Substitutions in a nanobody against an archaeal thioredoxin domain-containing protein

The target, a thioredoxin domain-containing protein from Archaea, has this sequence: MEEARDPDAFRRIVLESPEPAVVMFWATWCPFCRRFKSEFERLRDELRARFVSVFLDDESNPLWEDYAVDVVPTIALFRDGEIIERENGVLGYGIDRAMARAFADRAVRRLSGGIGSQPR

The binder, a nanobody (VHH), starts as: QLQLVESGGGLVQPGGSLRLSCAASGFTFSDYAMAWVRQPHGKGLEYIAQIGPKGLRKYYSDSVKGRFTISRDNAKNTLYLQMNSLKPEDTAMYYCAKSDYRGNYGLDYKGQGTQVTVSS

Here is the predicted structure of the unmutated complex.
């Protein structure tokens, strides 16, 4: 699992990635992020993409606002520097298994269609 | 010994205001996200507000957004909830909760609570 601990690392690992990346925006002080970590790793078994843990422990990190992260954990599929699928955490619940399943289903469809359907 | 002591509850008319306080001890307060949860009589817990360790990231449930403000004073190890425009639906026991992402559901400890009753 790759880690991005600051905006420069995020740019190099996620935004400049030649491959799609599934990103978890989280903070070590986040109460629901620990419960979700095992589900995030389970998604890795289901999706052929880079998996990146983006640390937002610094509350002043610009990534909070740049990607409108209101609640952590939040997961997103990045391709070509852009979010193409997203699942936001819910206050008091985080991301549960059903939400993670829904994200995975959407991500599989986007990765299959996008990769095989792109013009030269 | 970890302790959370809520205070500031009481009886108030609809449209009124209250300010809840939570005195924290027995842990490094500034390292943790903190939350307010409430329990109406005979109902489950409702997660209503959360604040990051440095007080820069604040989150609210839709039921209280725009009316309640969470804040913290890390020098005094105190968490606050300013409640404005109170409604009968806000009647509940209010709990201060320490979030510990290493524990169960991020709510590994809560205080004894303070009762808020909104009635004419």
């Amino acid at each position: 699992m790759e880690e991005a601990r600051d905006p420069d690392a995020f740019r190099r690992i996620v935004l400049e990635s030649p491959e799609p990346a599934v990103v978890m925006f989280w903070a070590t002080w986040c109460p629901f992020c620990r419960r979700f970590k095992s589900e995030f790793e389970r998604l890795r078994d289901e999706l052929r993409a880079r998996f990146v843990s983006v640390f937002l422990d610094d509350e002043s990190n610009p990534l909070w606002e740049d990607y409108a992260v209101d609640v952590v954990p939040t997961i997103a599929l990045f391709r070509d520097g852009e979010i193409i699928e997203r699942e936001n955490g819910v206050l008091g619940y985080g991301i549960d298994r059903a939400m993670a399943r829904a994200f995975a289903d959407r991500a599989v469809r986007r990765l299959s269609g996008g990769i095989g359907s792109q013009p030269r | 010994q970890l302790q959370l002591v809520e205070s500031g509850g009481g009886l108030v008319q609809p449209g009124g205001s209250l300010r809840l306080s939570c005195a924290a001890s027995g842990f490094t307060f500034s390292d943790y996200a903190m939350a307010w949860v409430r329990q109406p009589h005979g109902k489950g817990l409702e997660y209503i507000a959360q604040i990051g360790p440095k007080g820069l990231r604040k989150y609210y449930s839709d039921s209280v957004k725009g009316r309640f403000t969470i804040s913290r004073d890390n020098a005094k190890n105190t968490l606050y909830l300013q409640m404005n425009s109170l409604k009968p639906e806000d009647t509940a026991m209010y709990y201060c909760a320490k979030s510990d992402y290493r524990g169960n559901y991020g709510l590994d400890y809560k205080g004894q609570g303070t009762q808020v009753t909104v009635s004419s």

Numbering runs sequentially along each chain and follows no antibody scheme. The target site combines helix residues P31, F32, R34, R35, W64 and E65 with loop residues W29, E59, S60, N61, D70, V71, L91 and G92. All structures are predictions, and effects on binding are computed from their interfaces rather than measured. Each design makes substitutions in the best binder so far, called the reference, and is compared with it.

Q: Binder A33, in CDR1, rests against target W29. What does A33I do?

A: The design ranks far lower. The alanine contact gives way to a complex that cannot be modelled reliably. Isoleucine branches right beside the backbone, a shape that may fit poorly against the tryptophan.

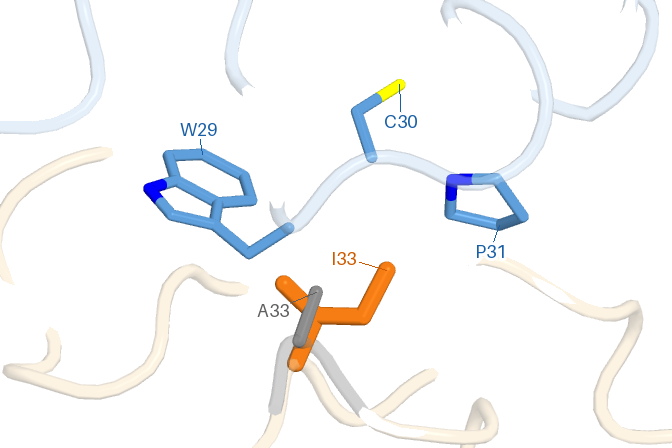
A33I is shown with the old side chain in gray, the new one in orange and target W29, C30 and P31 in blue. Dashes in these pictures mark polar contacts in a single prediction; the text follows the consensus of the predictions, so the two can differ.

Q: How does Y101N, in the binder's CDR3, fare?

A: It is predicted to be tolerated, with no gain, so the reference stays. The tyrosine's packing against target T28 and W29 is lost, but the backbone of N101 hydrogen-bonds to target R34, and binder Y59 reaches target W64. These changes may offset one another.

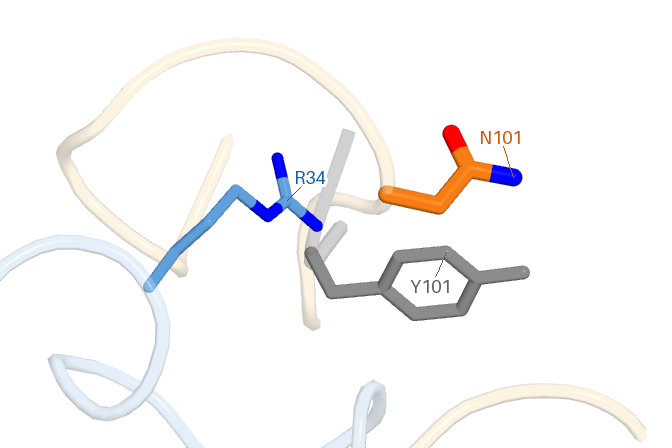
Y101N is shown near target R34, with the old binder laid onto the new pose.

Q: What if S99V accompanies Y101N?

A: The pair is predicted to be severely damaging. Binder S99 lies against target P31 in the reference, whereas this design has no dependable placement. Since Y101N alone is tolerated, suspicion falls on the larger, branched valine, by itself or in combination.

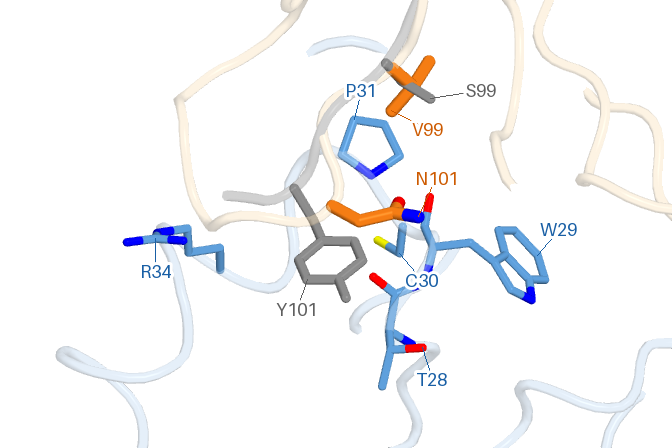
S99V and Y101N are laid onto the earlier pose beside target T28, W29, C30, P31 and R34.

Q: Binder G52, in CDR2, only grazes target W29 and E59. What follows from G52I?

A: The ranking drops sharply. No trustworthy complex emerges, so the new contacts are unknown. A bulky side chain may simply lack room between the tryptophan and the glutamate.

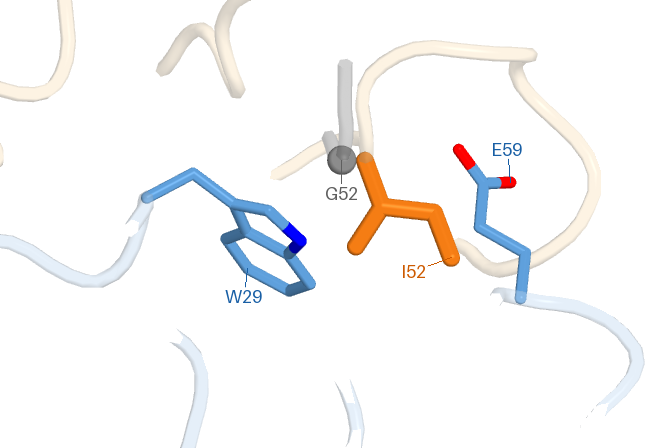
G52I is shown with target W29 and E59.

Q: And G52S, at the same position?

A: This design ranks higher and becomes the reference. Serine packs against target W29 and E59 and hydrogen-bonds to E59. A backbone hydrogen bond to that glutamate also appears at binder G55, while one from binder R57 is lost. A small hydroxyl-bearing side chain seems to suit both the narrow space and its acidic neighbor.

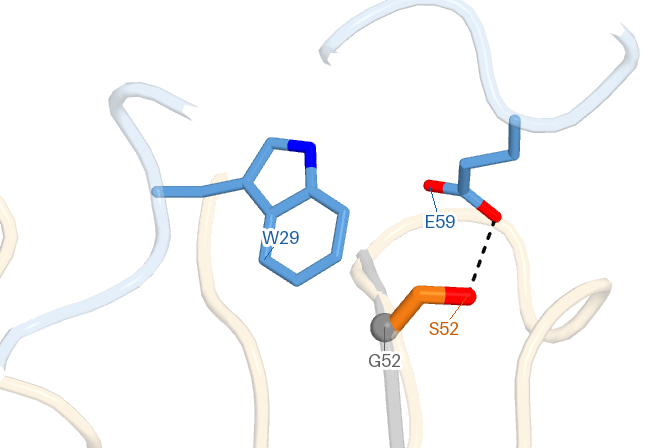
G52S is shown with target W29 and E59.

Q: What is the effect of R102E with N104D in CDR3?

A: Together they are predicted to be advantageous, and both are carried forward. Binder position 102 skims target R34 before and after, while position 104 shifts its marginal contact from target P31 to R35. Added negative charge near two arginines plausibly helps at a distance, but neither substitution can be credited alone.

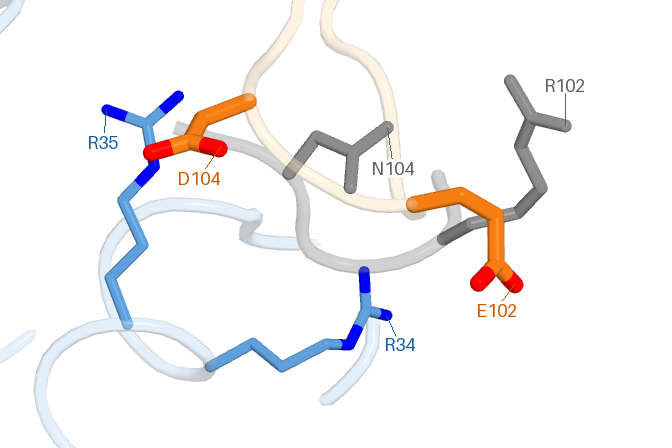
R102E and N104D are shown near target R34 and R35, with the old binder laid onto the new pose.

Q: How does S52R combined with K54E compare?

A: It ranks far lower. In the reference, both binder residues touch and hydrogen-bond to target E59, K54 through its backbone; afterwards the binder's position is uncertain. Arginine may crowd position 52, or the new glutamate may repel target E59.

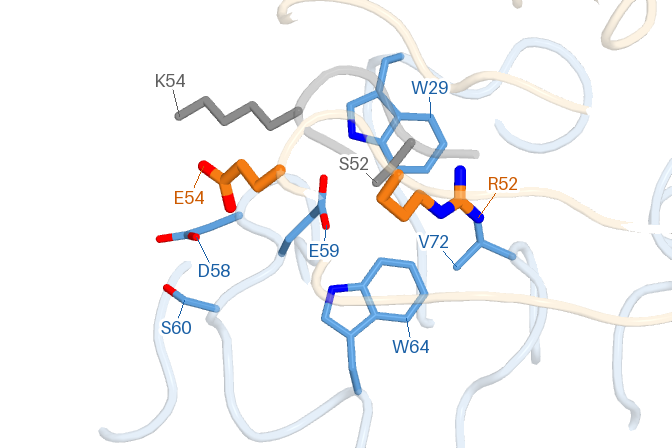
S52R and K54E are shown with target W29, D58, E59, S60, W64 and V72.

Q: Does an aromatic ring in CDR3, from D104Y, change the ranking?

A: The ranking stays about level, and D104 is retained. The aspartate's faint contact with target R35 disappears, and tyrosine finds no lasting partner. Binder Y59 trades its packing against target L91 for a hydrogen bond to the backbone of target D70.

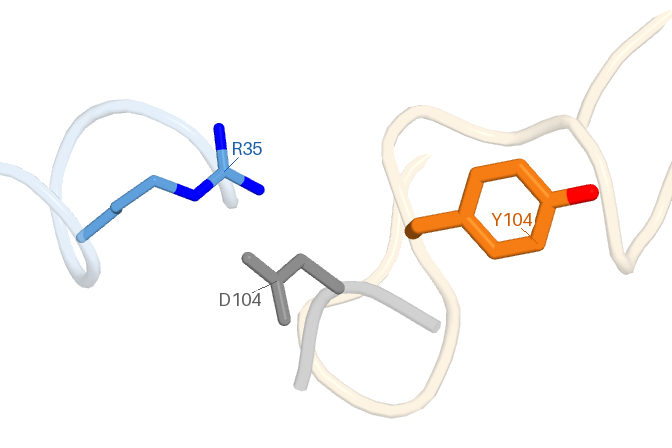
D104Y is shown with target R35.

Q: Binder P53 sits against target W29. What happens with P53M?

A: The substitution is predicted to be highly damaging, and it leaves no credible bound arrangement. Proline both restrains the backbone and offers a compact ring to the tryptophan. A long, flexible methionine probably replaces neither function.

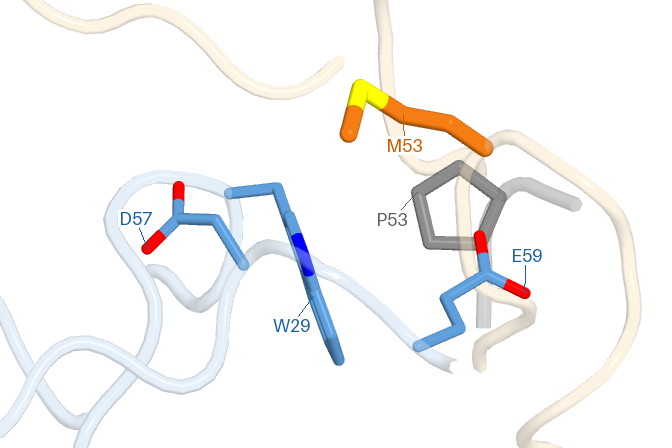
P53M is shown with target W29, D57 and E59.

Q: Where does a design with S52G and L56I rank?

A: It ranks lower than the reference. Binder I56 keeps leucine's packing and backbone hydrogen bond to target E59, but G52 gives up the serine's hydrogen bond and close packing. A backbone bond to E59 moves from binder G55 back to R57, and binder Y59 gains contact with target W64. Undoing G52S is the likely cause, although L56I is not tested alone.

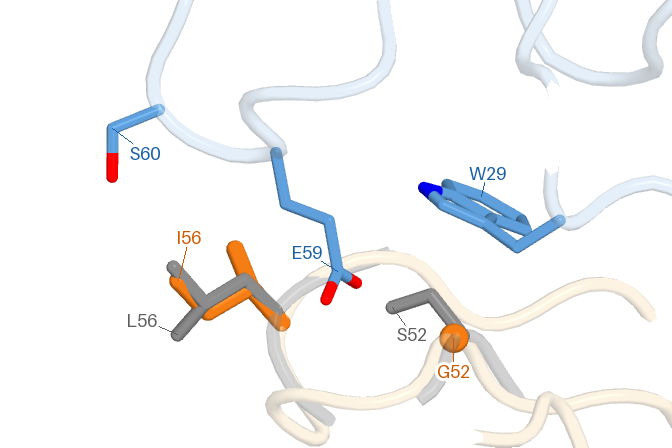
S52G and L56I are shown with target W29, E59 and S60.

Q: What comes of pairing G55Y with S99V?

A: The design falls far below the reference. Binder G55 had a backbone hydrogen bond to target E59 and binder S99 touched target P31, but the new complex is too uncertain to read. Tyrosine may distort a turn that suits glycine, and S99V has already appeared in a poorly ranked pair. Either could be responsible.

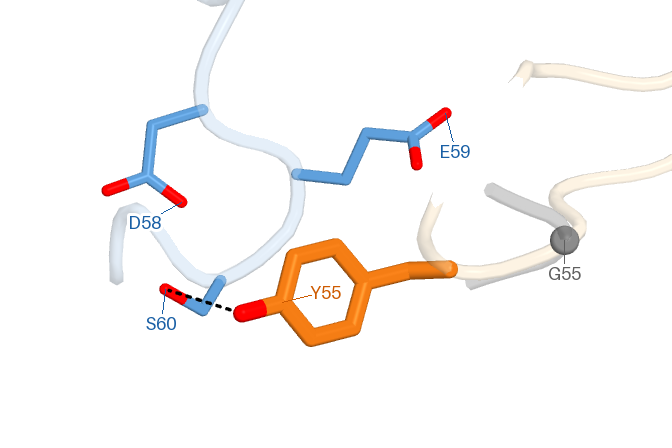
G55Y is shown with target D58, E59 and S60.

Q: D104S swaps a charged side chain for a small polar one. With what result?

A: It is predicted to be tolerated, leaving the reference unchanged. Serine, like aspartate, only brushes target R35, and binder Y105 gains packing against target Y93. The charge at binder position 104 appears dispensable.

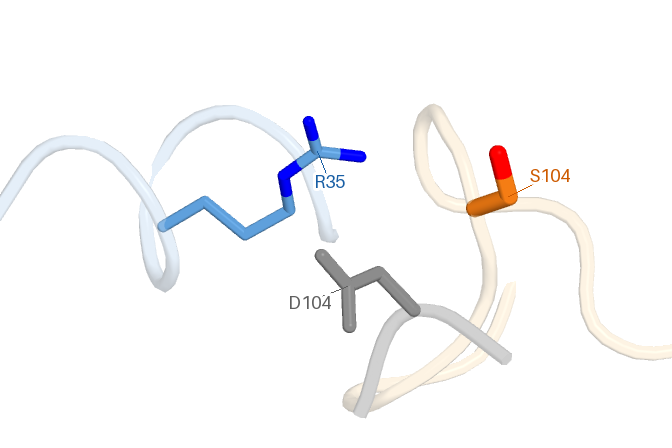
D104S is shown with target R35.

Q: How does the binder respond to R57V, at the end of CDR2?

A: It ranks lower. Valine still packs against target E59 and W64, but loses arginine's salt bridge with target E65 and its hydrogen bond to the E59 backbone. This acidic patch seems to reward reach and positive charge as well as packing.

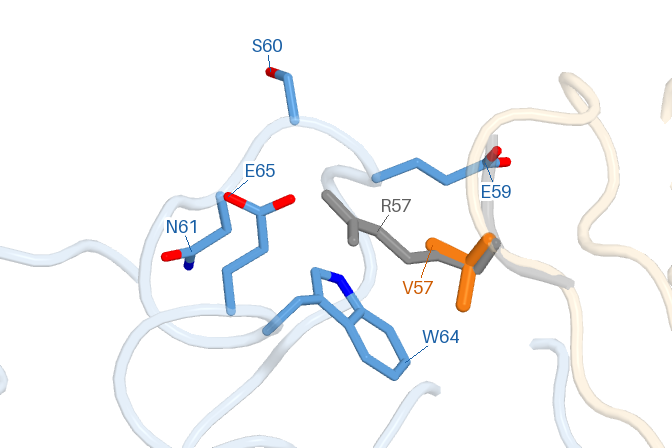
R57V is shown with target E59, S60, N61, W64 and E65.

Q: What about D104E, which lengthens the acidic side chain?

A: The design ranks about the same and is not adopted. Glutamate loses the slight contact with target R35, while binder Y101 gains packing against target P31. With tyrosine, serine and glutamate all tolerated, position 104 looks peripheral.

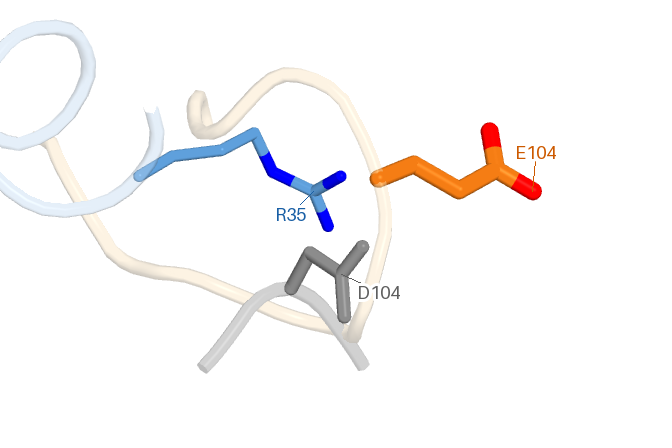
D104E is shown near target R35, with the old binder laid onto the new pose.

Q: Back in CDR1, what does A33L do?

A: It is predicted to be advantageous and joins the reference. Leucine meets target W29 as alanine does, presumably covering more of the ring. It branches farther from the backbone than isoleucine, so shape may explain the contrast with A33I, although that substitution was made in an earlier reference.

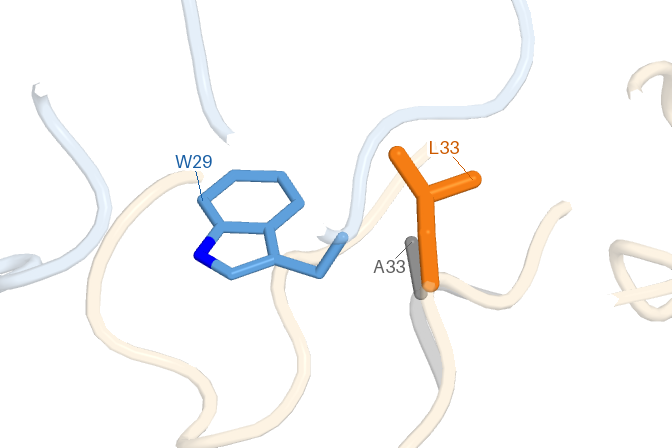
A33L is shown with target W29.

Q: How do P53S and L107I fare together?

A: They rank far lower. Binder S53 hydrogen-bonds to target E59 through both backbone and side chain, but the proline's packing against target W29 is gone. Binder position 107 has no persistent target contact with either residue. Loss of the proline is the likelier cause, in line with P53M, though an indirect effect of L107I remains possible.

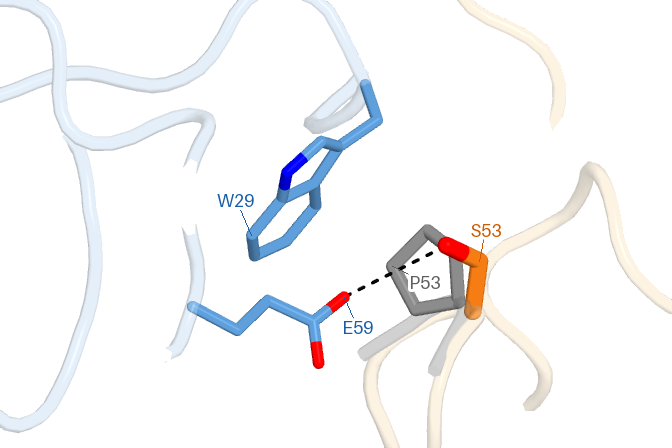
P53S is shown with target W29 and E59.

The best design carries A33L, G52S, R102E and N104D. It ranks far higher than the start, and its interface is predicted with confidence. Its sequence is: QLQLVESGGGLVQPGGSLRLSCAASGFTFSDYLMAWVRQPHGKGLEYIAQISPKGLRKYYSDSVKGRFTISRDNAKNTLYLQMNSLKPEDTAMYYCAKSDYEGDYGLDYKGQGTQVTVSS

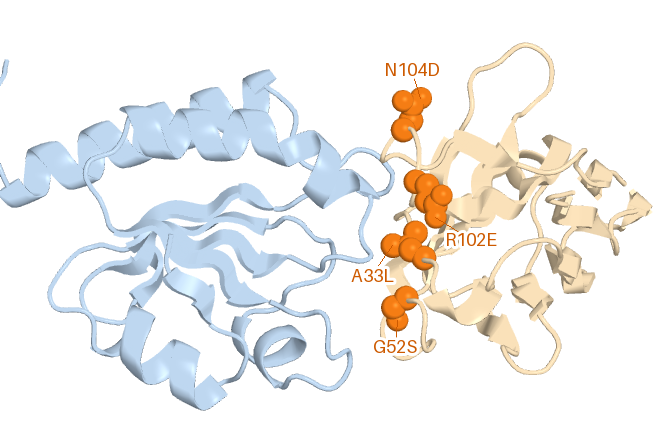
The whole final complex is shown with the target in pale blue, the binder in pale orange and the substituted side chains as orange spheres.

The predictions favor a binder built around target W29 and E59. Against the tryptophan they prefer leucine at binder position 33 and proline at 53, with a small serine at 52 that also hydrogen-bonds to the glutamate. The backbone of binder K54, G55 and L56 holds that same glutamate, and a long, positive arginine at 57 reaches target E65. Binder S99 meets target P31. Binder Y47, Q50 and Y59, never varied here, cover the patch formed by target D70, V71, L91 and G92.

At the edge, the acidic pair at binder positions 102 and 104 is favored near target R34 and R35, though 104 accepts varied side chains. The predictions argue against isoleucine at binder position 33, bulk at 52, and removing P53 or R57. K54E, G55Y and S99V also call for caution, although each appears only in paired substitutions.